Biochemist: The target is a bacterial ANTAR domain-containing protein: MRIENVGEPAAFKSQIAEMDEAQLVAQSLVQQGAVHAVGFLLKYGCTEQLATDMLASLRENARLLRAEAVRRGKPDLFDSDQTGFN

The starting antibody Fv is: VH: EVQLVQSGAEVKKPGASVKVSCKASGYSSTLKAIHWVRQAPGQGLEWIGGINPKSGEAKYRQKFQGRVTMTADTSTSTVYMELSSLRSEDTAVYYCARANKFLFGPYSTWVLYVWGQGTLVTVSS VL: DVQVTQSPSSLSASVGDRVTITCRSSQSLQEGYGPENLSWYLHKPGKAPQLLIYEADLLNSGVPDRFSGSGSGTDFTLTISSLQPEDFATYYCMQSLEFPFTFGQGTKVEIK

Predicted structure:
Amino acid sequence: MRIENVGEPAAFKSQIAEMDEAQLVAQSLVQQGAVHAVGFLLKYGCTEQLATDMLASLRENARLLRAEAVRRGKPDLFDSDQTGFN
Amino acid sequence: EVQLVQSGAEVKKPGASVKVSCKASGYSSTLKAIHWVRQAPGQGLEWIGGINPKSGEAKYRQKFQGRVTMTADTSTSTVYMELSSLRSEDTAVYYCARANKFLFGPYSTWVLYVWGQGTLVTVSS
Amino acid sequence: DVQVTQSPSSLSASVGDRVTITCRSSQSLQEGYGPENLSWYLHKPGKAPQLLIYEADLLNSGVPDRFSGSGSGTDFTLTISSLQPEDFATYYCMQSLEFPFTFGQGTKVEIK
């Protein structure tokens, strides 16, 4: 059981509803950095189950951030300024 | 909020070309990736292609390759789609849509968030 | 190309009915641990298509919560929990995993 994941999405949703745009952008960057850090942990012995649980939590947080930006009518708030076809 | 406004309806003969415009306006009208989707009478939605207005790079569905050209004018926040060698089966409503790219780690997803009102192109002999 | 197939192609329903539309992809729409590359659109004649659901289950702004999306990988579902008069329309899923983006054939929801 992942005790640190219990209630985290609901708490995070409440926090982001009160953030300004700069805080949302900063939070999005923090989530992206954490995703890449989990990739490093997998390389260096983090169990696959722990990494999967962490990525599921990070994915949910990223989705909540995007949903909040969409709710505010700013779906492009987190775009990297690249609109290319990579 | 962004709005996309398209040029008016067109009636064309087979073999002609049509050029449809799509202008971004409203809040944050900076031109972003624009995709084009059409619907022929009695048919579903069909993706035609898209353009990155910054680089000018475009991707086209294979069936339109060689007949479609997409261009952008960032100074007017306008994208154009030109379809040549028109046939009766090109009769359709043509929509532009602003595509949004969401990131997660090395991965991304696209969504067609804002759509233009559509442009009816009728090709008749 | 990635293909998506909707079912049913049409249905008749009454106001208040629960409606379920499925979308199946020829390959997984999730790359690695990334988002689901599946979105749902509503289209009424004479109007622009309208984004309902993105990333398989996220509601677009202004979309009523009677709409919900679910599924992952190759199998996805759009559900309308209690159909309203304004919901009579054609619904499309779209995959955005790779170019060319492709739509399902559409599901026309008609009043009974």

Structural biologist: All the structures and binding outcomes here are computational predictions, not measurements.

Biochemist: Numbering sequentially along each chain, with H: for heavy, L: for light and no prefix for the target, what does H:Tyr27→Glu do?

Structural biologist: Predicted binding is unchanged. In CDR-H1, the tyrosine lies against Lys74 and hydrogen-bonds to it. Glutamate finds no lasting partner despite its complementary charge, so that contact seems dispensable. The starting design remains the parent, our best so far.

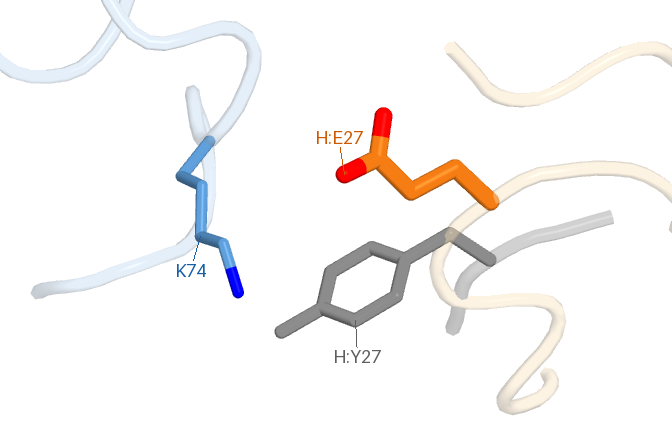
H:Tyr27→Glu beside Lys74, with the old side chain gray, the new one orange and target residues blue. Dashes in these pictures mark polar contacts in a single prediction; the description keeps to bonds found in a majority of the models.

Biochemist: What about H:Tyr113→Met, in CDR-H3?

Structural biologist: It is predicted to strengthen binding, and this candidate becomes the parent. Both side chains rest on Pro75, but the surroundings differ. H:Lys32 now meets Asp76 and forms a salt bridge with Asp79, and H:Asn100 hydrogen-bonds to Asp76. Hydrogen bonds from H:Tyr27 to Lys74 and from the H:Leu103 backbone to Gln32 disappear. Flexible methionine may let the antibody settle better against the target's acidic loop.

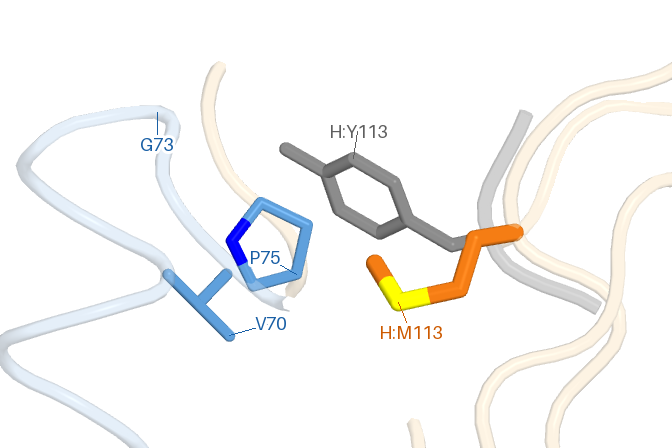
H:Tyr113→Met with the target's Val70, Gly73 and Pro75.

Biochemist: And H:Ala58→Thr, in CDR-H2?

Structural biologist: The modelled interface is about as good as before, so the parent stays. Either residue only grazes Phe85, which probably leaves the added hydroxyl and methyl little to do.

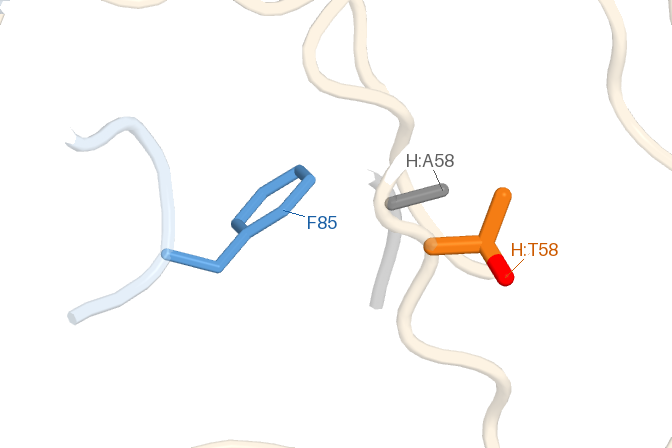
H:Ala58→Thr near the target's Phe85.

Biochemist: How do L:Gly34→Arg and L:Glu55→Asp fare together?

Structural biologist: This candidate is predicted to bind more weakly and is set aside. In CDR-L1, the glycine backbone hydrogen-bonds to Arg59, whereas arginine brings its own positive charge against that residue. In CDR-L2, glutamate forms salt bridges with Arg63 and Arg66, while the shorter aspartate pairs with Arg59 in a shifted pose. Repulsion and lost salt bridges are both plausible causes, and the pair doesn't separate them.

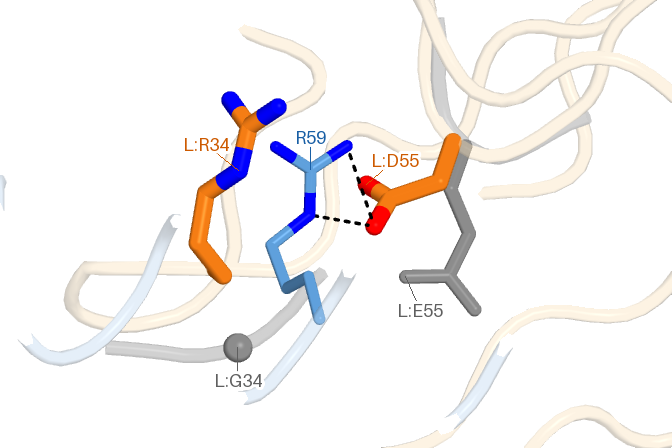
L:Gly34→Arg and L:Glu55→Asp around Arg59, with the old binder laid onto the new pose.

Biochemist: What happens with H:Ile51→Val?

Structural biologist: Predicted binding holds steady, and the parent is retained. This CDR-H2 residue has only marginal contact with Phe85, with or without isoleucine's extra carbon.

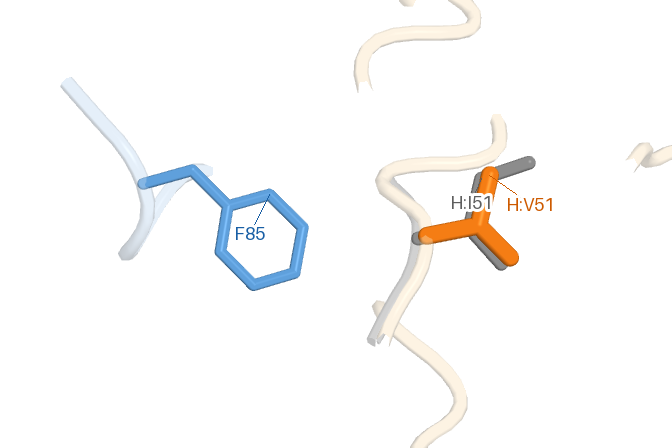
H:Ile51→Val near the target's Phe85.

Biochemist: And the framework change L:Tyr54→His?

Structural biologist: It makes no clear difference to predicted binding and isn't kept. Tyrosine leans on Val70, while the smaller histidine just brushes Arg66. CDR-H3 gains contacts with Phe78, Asp79 and Ser80 but loses others at Arg66 and Pro75, so the effects may cancel.

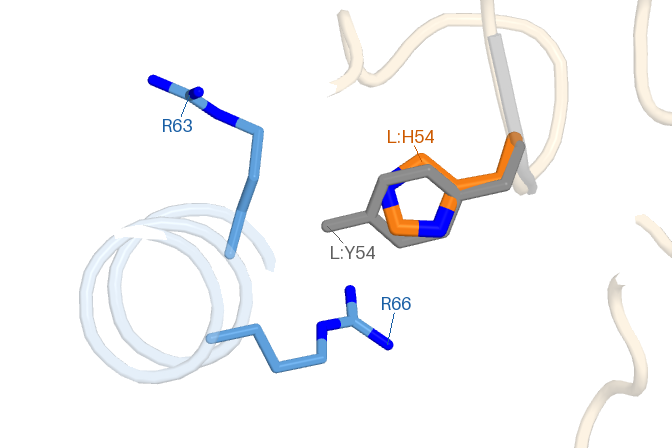
L:Tyr54→His with Arg63 and Arg66, the old binder superimposed on the new pose.

Biochemist: What does H:Glu57→Trp do in CDR-H2?

Structural biologist: The modelled interface deteriorates, so glutamate stays. Both residues lie against Phe85, but with the new tryptophan present, H:Trp110 leaves Phe85 for Gly84. The added bulk may disturb an existing aromatic contact.

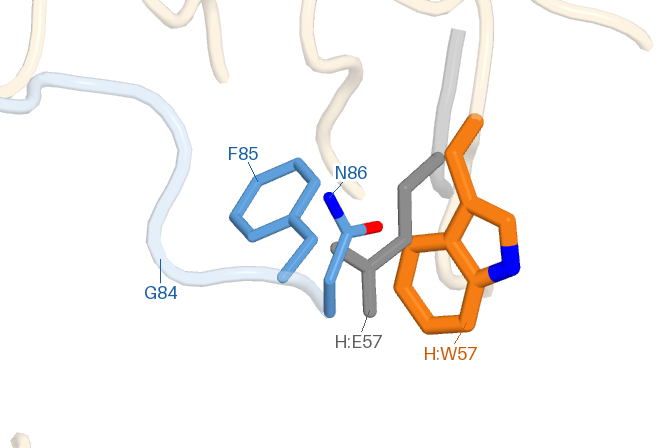
H:Glu57→Trp with the target's Gly84, Phe85 and Asn86.

Biochemist: How about H:Arg98→Tyr with H:Phe104→Gly?

Structural biologist: By the model, this candidate is far less likely to bind, and it is dropped. In the parent's CDR-H3, H:Arg98 forms a salt bridge with Asp76, and H:Phe104 nestles among the helical residues Val35, Leu58, Arg59 and Ala62. The candidate can't be placed reliably on the target, so its contacts are unknown. Losing the charge, the hydrophobic ring or both could be responsible.

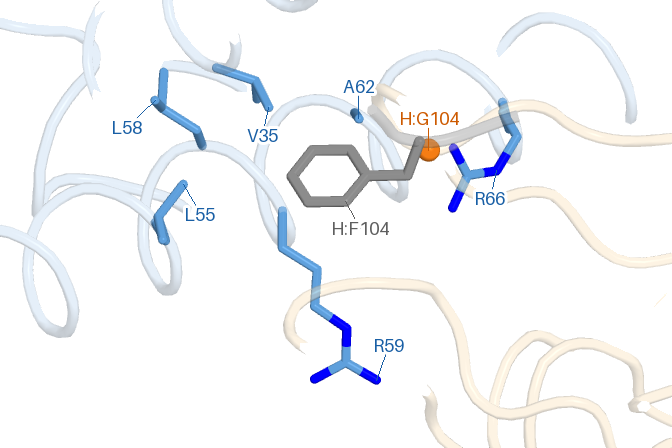
H:Phe104→Gly with Val35, Leu55, Leu58, Arg59, Ala62 and Arg66.

Biochemist: What about L:Gln30→Asp, in CDR-L1?

Structural biologist: Predicted binding is about the same, and the parent stands. Glutamine only skims Arg59, and aspartate makes no persistent target contact. The L:Tyr33 backbone gains a hydrogen bond to Arg59, without evident benefit.

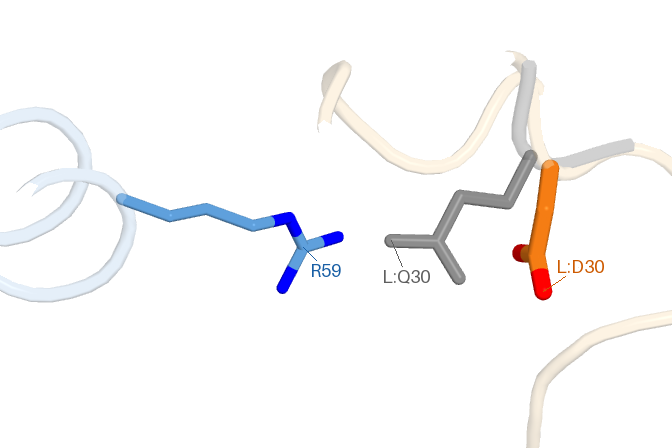
L:Gln30→Asp near the target's Arg59.

Biochemist: And L:Gln30→Asn at the same position?

Structural biologist: That is predicted to weaken binding, so glutamine remains. Both amides make only glancing contact with Arg59. The contacts don't explain the loss, and shortening alone won't account for it, since aspartate is tolerated.

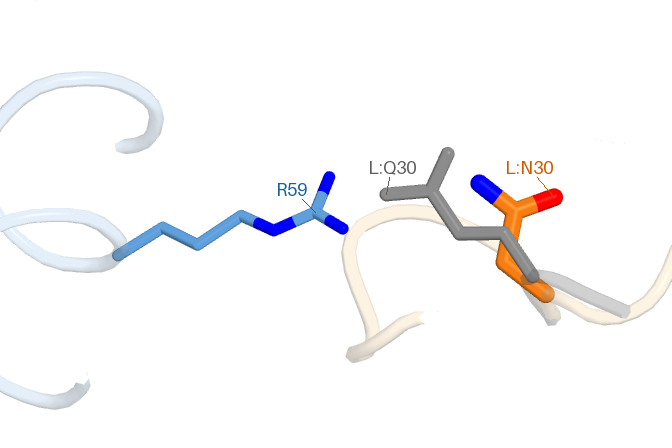
L:Gln30→Asn near the target's Arg59.

Biochemist: What comes of combining H:Phe102→Gln and L:Phe99→Tyr?

Structural biologist: Predicted binding is improved, and both changes enter the parent. In CDR-H3, phenylalanine lies against Arg66 and Pro75, while glutamine stays against Arg66 and hydrogen-bonds to it. In CDR-L3, tyrosine preserves the ring contact with Phe85 and adds a hydrogen bond to its backbone. The pose also shifts, bringing H:Lys32 and H:Ala33 to Gln82. Each change adds a polar bond while retaining some packing, but this comparison can't assign the credit.

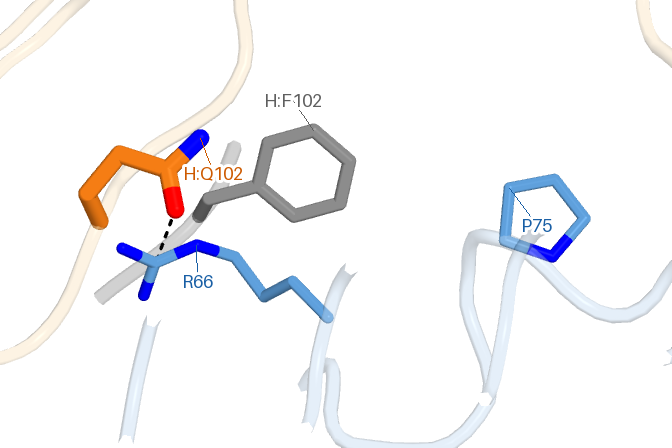
H:Phe102→Gln with the target's Arg66 and Pro75.

Biochemist: What does the single reversal H:Gln102→Phe show?

Structural biologist: Predicted binding is reduced, so glutamine stays. The ring touches Arg66, Val70 and Pro75 but can't reproduce the hydrogen bond to Arg66. With L:Tyr99 held constant, this isolates a benefit from glutamine and suggests that polar pairing matters more here than broader packing.

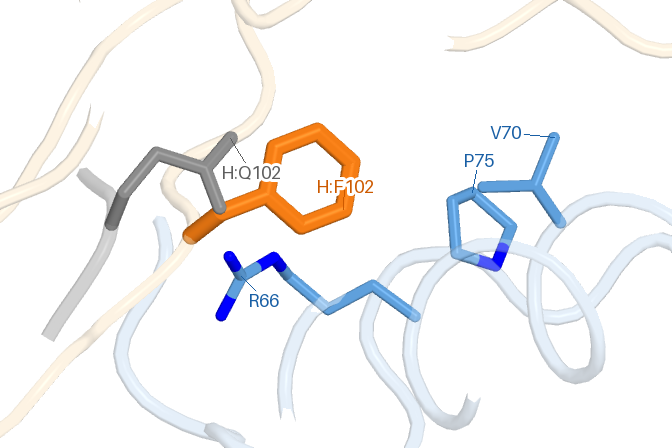
H:Gln102→Phe with the target's Arg66, Val70 and Pro75.

Biochemist: And H:Gln102→Arg together with L:Tyr99→Phe?

Structural biologist: The pair is predicted to weaken binding, and neither is kept. Arginine replaces the hydrogen bond to Arg66 with a nearby like charge. Phenylalanine still meets Phe85 but lacks the hydroxyl to bond with its backbone. Either could hurt, so the tyrosine's own contribution remains unresolved.

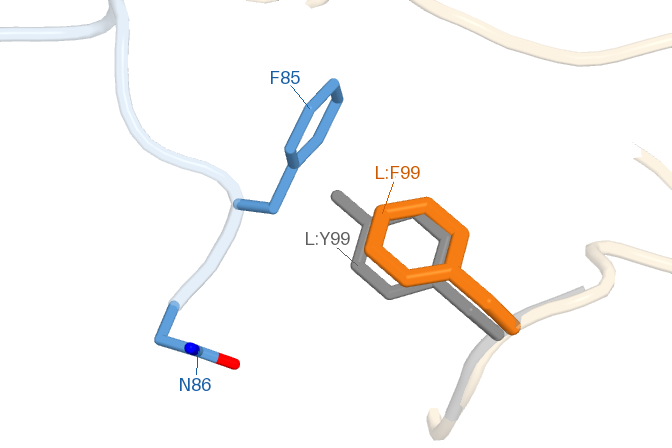
L:Tyr99→Phe with the target's Phe85 and Asn86.

Biochemist: How do H:Asn100→Thr and H:Leu103→Met do in CDR-H3?

Structural biologist: They leave predicted binding essentially level, and the parent carries on. H:Asn100 is at the fringe of Asp79 and Gln82, and threonine scarcely reaches Gln82. Leucine and methionine both bond to Gln32 through their backbone, which may be why that side chain can vary.

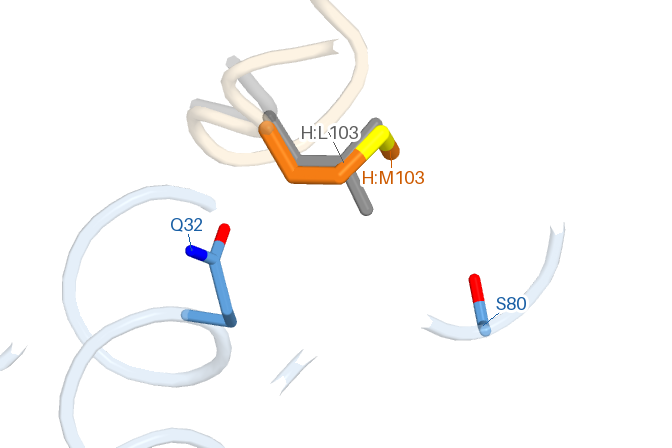
H:Leu103→Met with the target's Gln32 and Ser80.

Biochemist: What about H:Ala33→Val, in CDR-H1?

Structural biologist: The modelled interface is neither better nor worse, so alanine stays. Valine keeps the contact with Phe85 but loses the backbone-to-backbone hydrogen bond with Gln82. H:Asn52 picks up a bond to the Gln82 backbone, perhaps compensating.

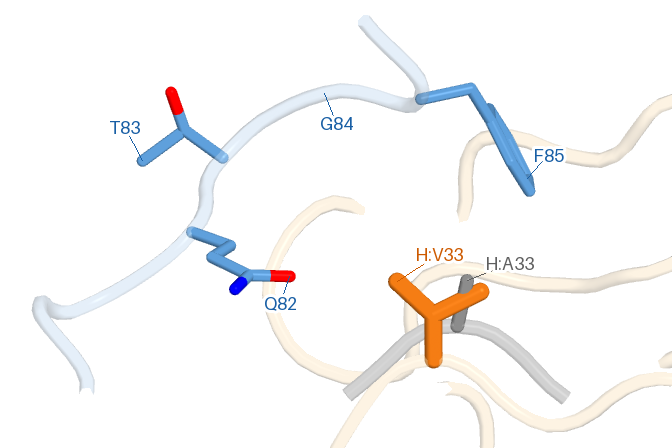
H:Ala33→Val with Gln82, Thr83, Gly84 and Phe85.

Biochemist: And L:Tyr33→Gly, in CDR-L1?

Structural biologist: This candidate is predicted to bind much more weakly and is discarded. Tyrosine covers Gly39, Leu42 and Leu55 on the target's helices, whereas glycine hardly reaches the leucines. H:Gln102 also loses its hold on Arg66. The ring probably anchors the antibody on this hydrophobic patch, and glycine may loosen the loop as well.

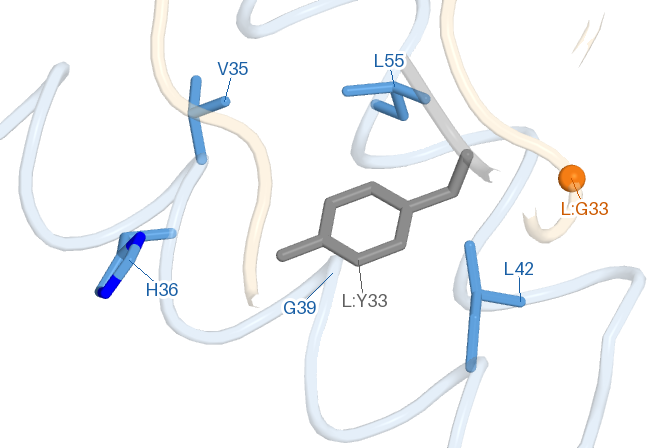
L:Tyr33→Gly with Val35, His36, Gly39, Leu42 and Leu55.

Biochemist: What does H:Asn52→Met do in CDR-H2?

Structural biologist: The modelled interface improves, making this the new parent. Asparagine hydrogen-bonds to Thr83 and touches Phe85, while methionine lies along Gln82, Gly84 and Phe85. Neighbouring contacts with Thr83 go, but H:Thr30 gains Asp79 and Ser80, and the H:Leu31 backbone bonds to Asp81. The new packing and the altered fit of CDR-H1 seem to outweigh the lost hydrogen bonds.

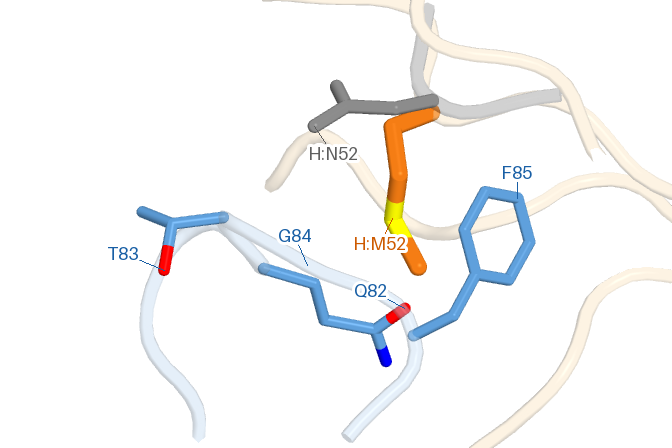
H:Asn52→Met with Gln82, Thr83, Gly84 and Phe85.

Biochemist: How does H:Lys101→Arg fare in CDR-H3?

Structural biologist: Predicted binding is reduced, so lysine stays. It only brushes Gln82 and Asn86, whereas arginine hydrogen-bonds to the Asn86 backbone. However, H:Thr30 loses contact with Asp76, Asp79 and Ser80, so the new bond may come at the expense of the fit along the acidic loop.

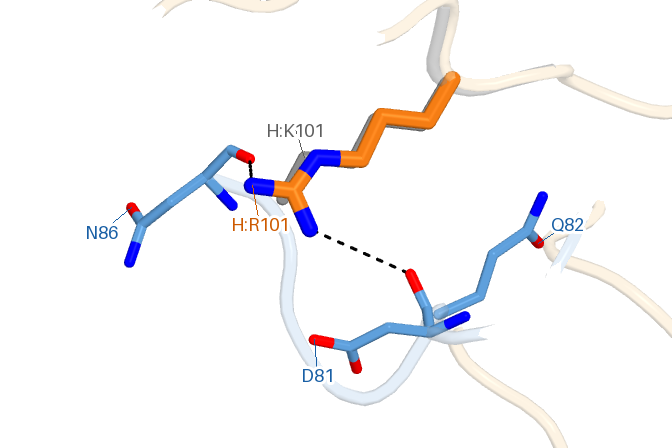
H:Lys101→Arg with the target's Asp81, Gln82 and Asn86.

Biochemist: Which candidate ranks highest overall?

Structural biologist: The one carrying H:Tyr113→Met, H:Phe102→Gln, L:Phe99→Tyr and H:Asn52→Met. It is predicted to bind far more tightly than the start, and its interface is modelled with confidence. Its sequence is: VH: EVQLVQSGAEVKKPGASVKVSCKASGYSSTLKAIHWVRQAPGQGLEWIGGIMPKSGEAKYRQKFQGRVTMTADTSTSTVYMELSSLRSEDTAVYYCARANKQLFGPYSTWVLMVWGQGTLVTVSS VL: DVQVTQSPSSLSASVGDRVTITCRSSQSLQEGYGPENLSWYLHKPGKAPQLLIYEADLLNSGVPDRFSGSGSGTDFTLTISSLQPEDFATYYCMQSLEYPFTFGQGTKVEIK

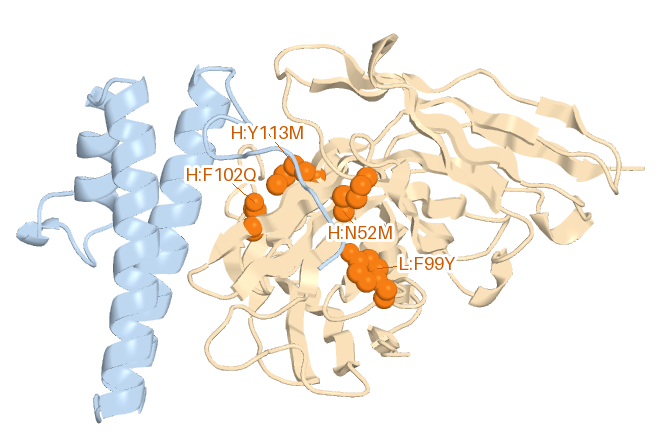
The whole final complex, with the target pale blue, the binder pale orange and side chains that differ from the start as orange spheres.

Biochemist: So what does this target want from a binder?

Structural biologist: On the helices, the predictions favor large hydrophobic side chains: L:Tyr33 over Gly39, Leu42 and Leu55, and H:Phe104 among Val35, Leu55, Leu58 and Arg59. The helical arginines suit acidic or neutral polar partners, with L:Glu55 and L:Asp57 at Arg59 in the final pose and H:Gln102 at Arg66.

The acidic loop is met by positive charges: H:Arg98 at Asp76, H:Lys32 at Asp76 and Asp79, and H:Lys54 at Asp81. Around Phe85, the favored arrangement combines flexible H:Met52 with the rings of H:Trp110 and L:Tyr99. H:Met113 is also preferred to tyrosine, perhaps indirectly. The support for H:Arg98, H:Phe104, L:Glu55 and L:Tyr99 comes from paired changes, while the unvaried positions are judged from contacts alone.

The predictions argue against stripping the rings from the helical patch, placing positive charges beside Arg59 or Arg66, and crowding Phe85 with tryptophan in place of H:Glu57. They favor an added hydrogen bond only when the rest of the interface still fits.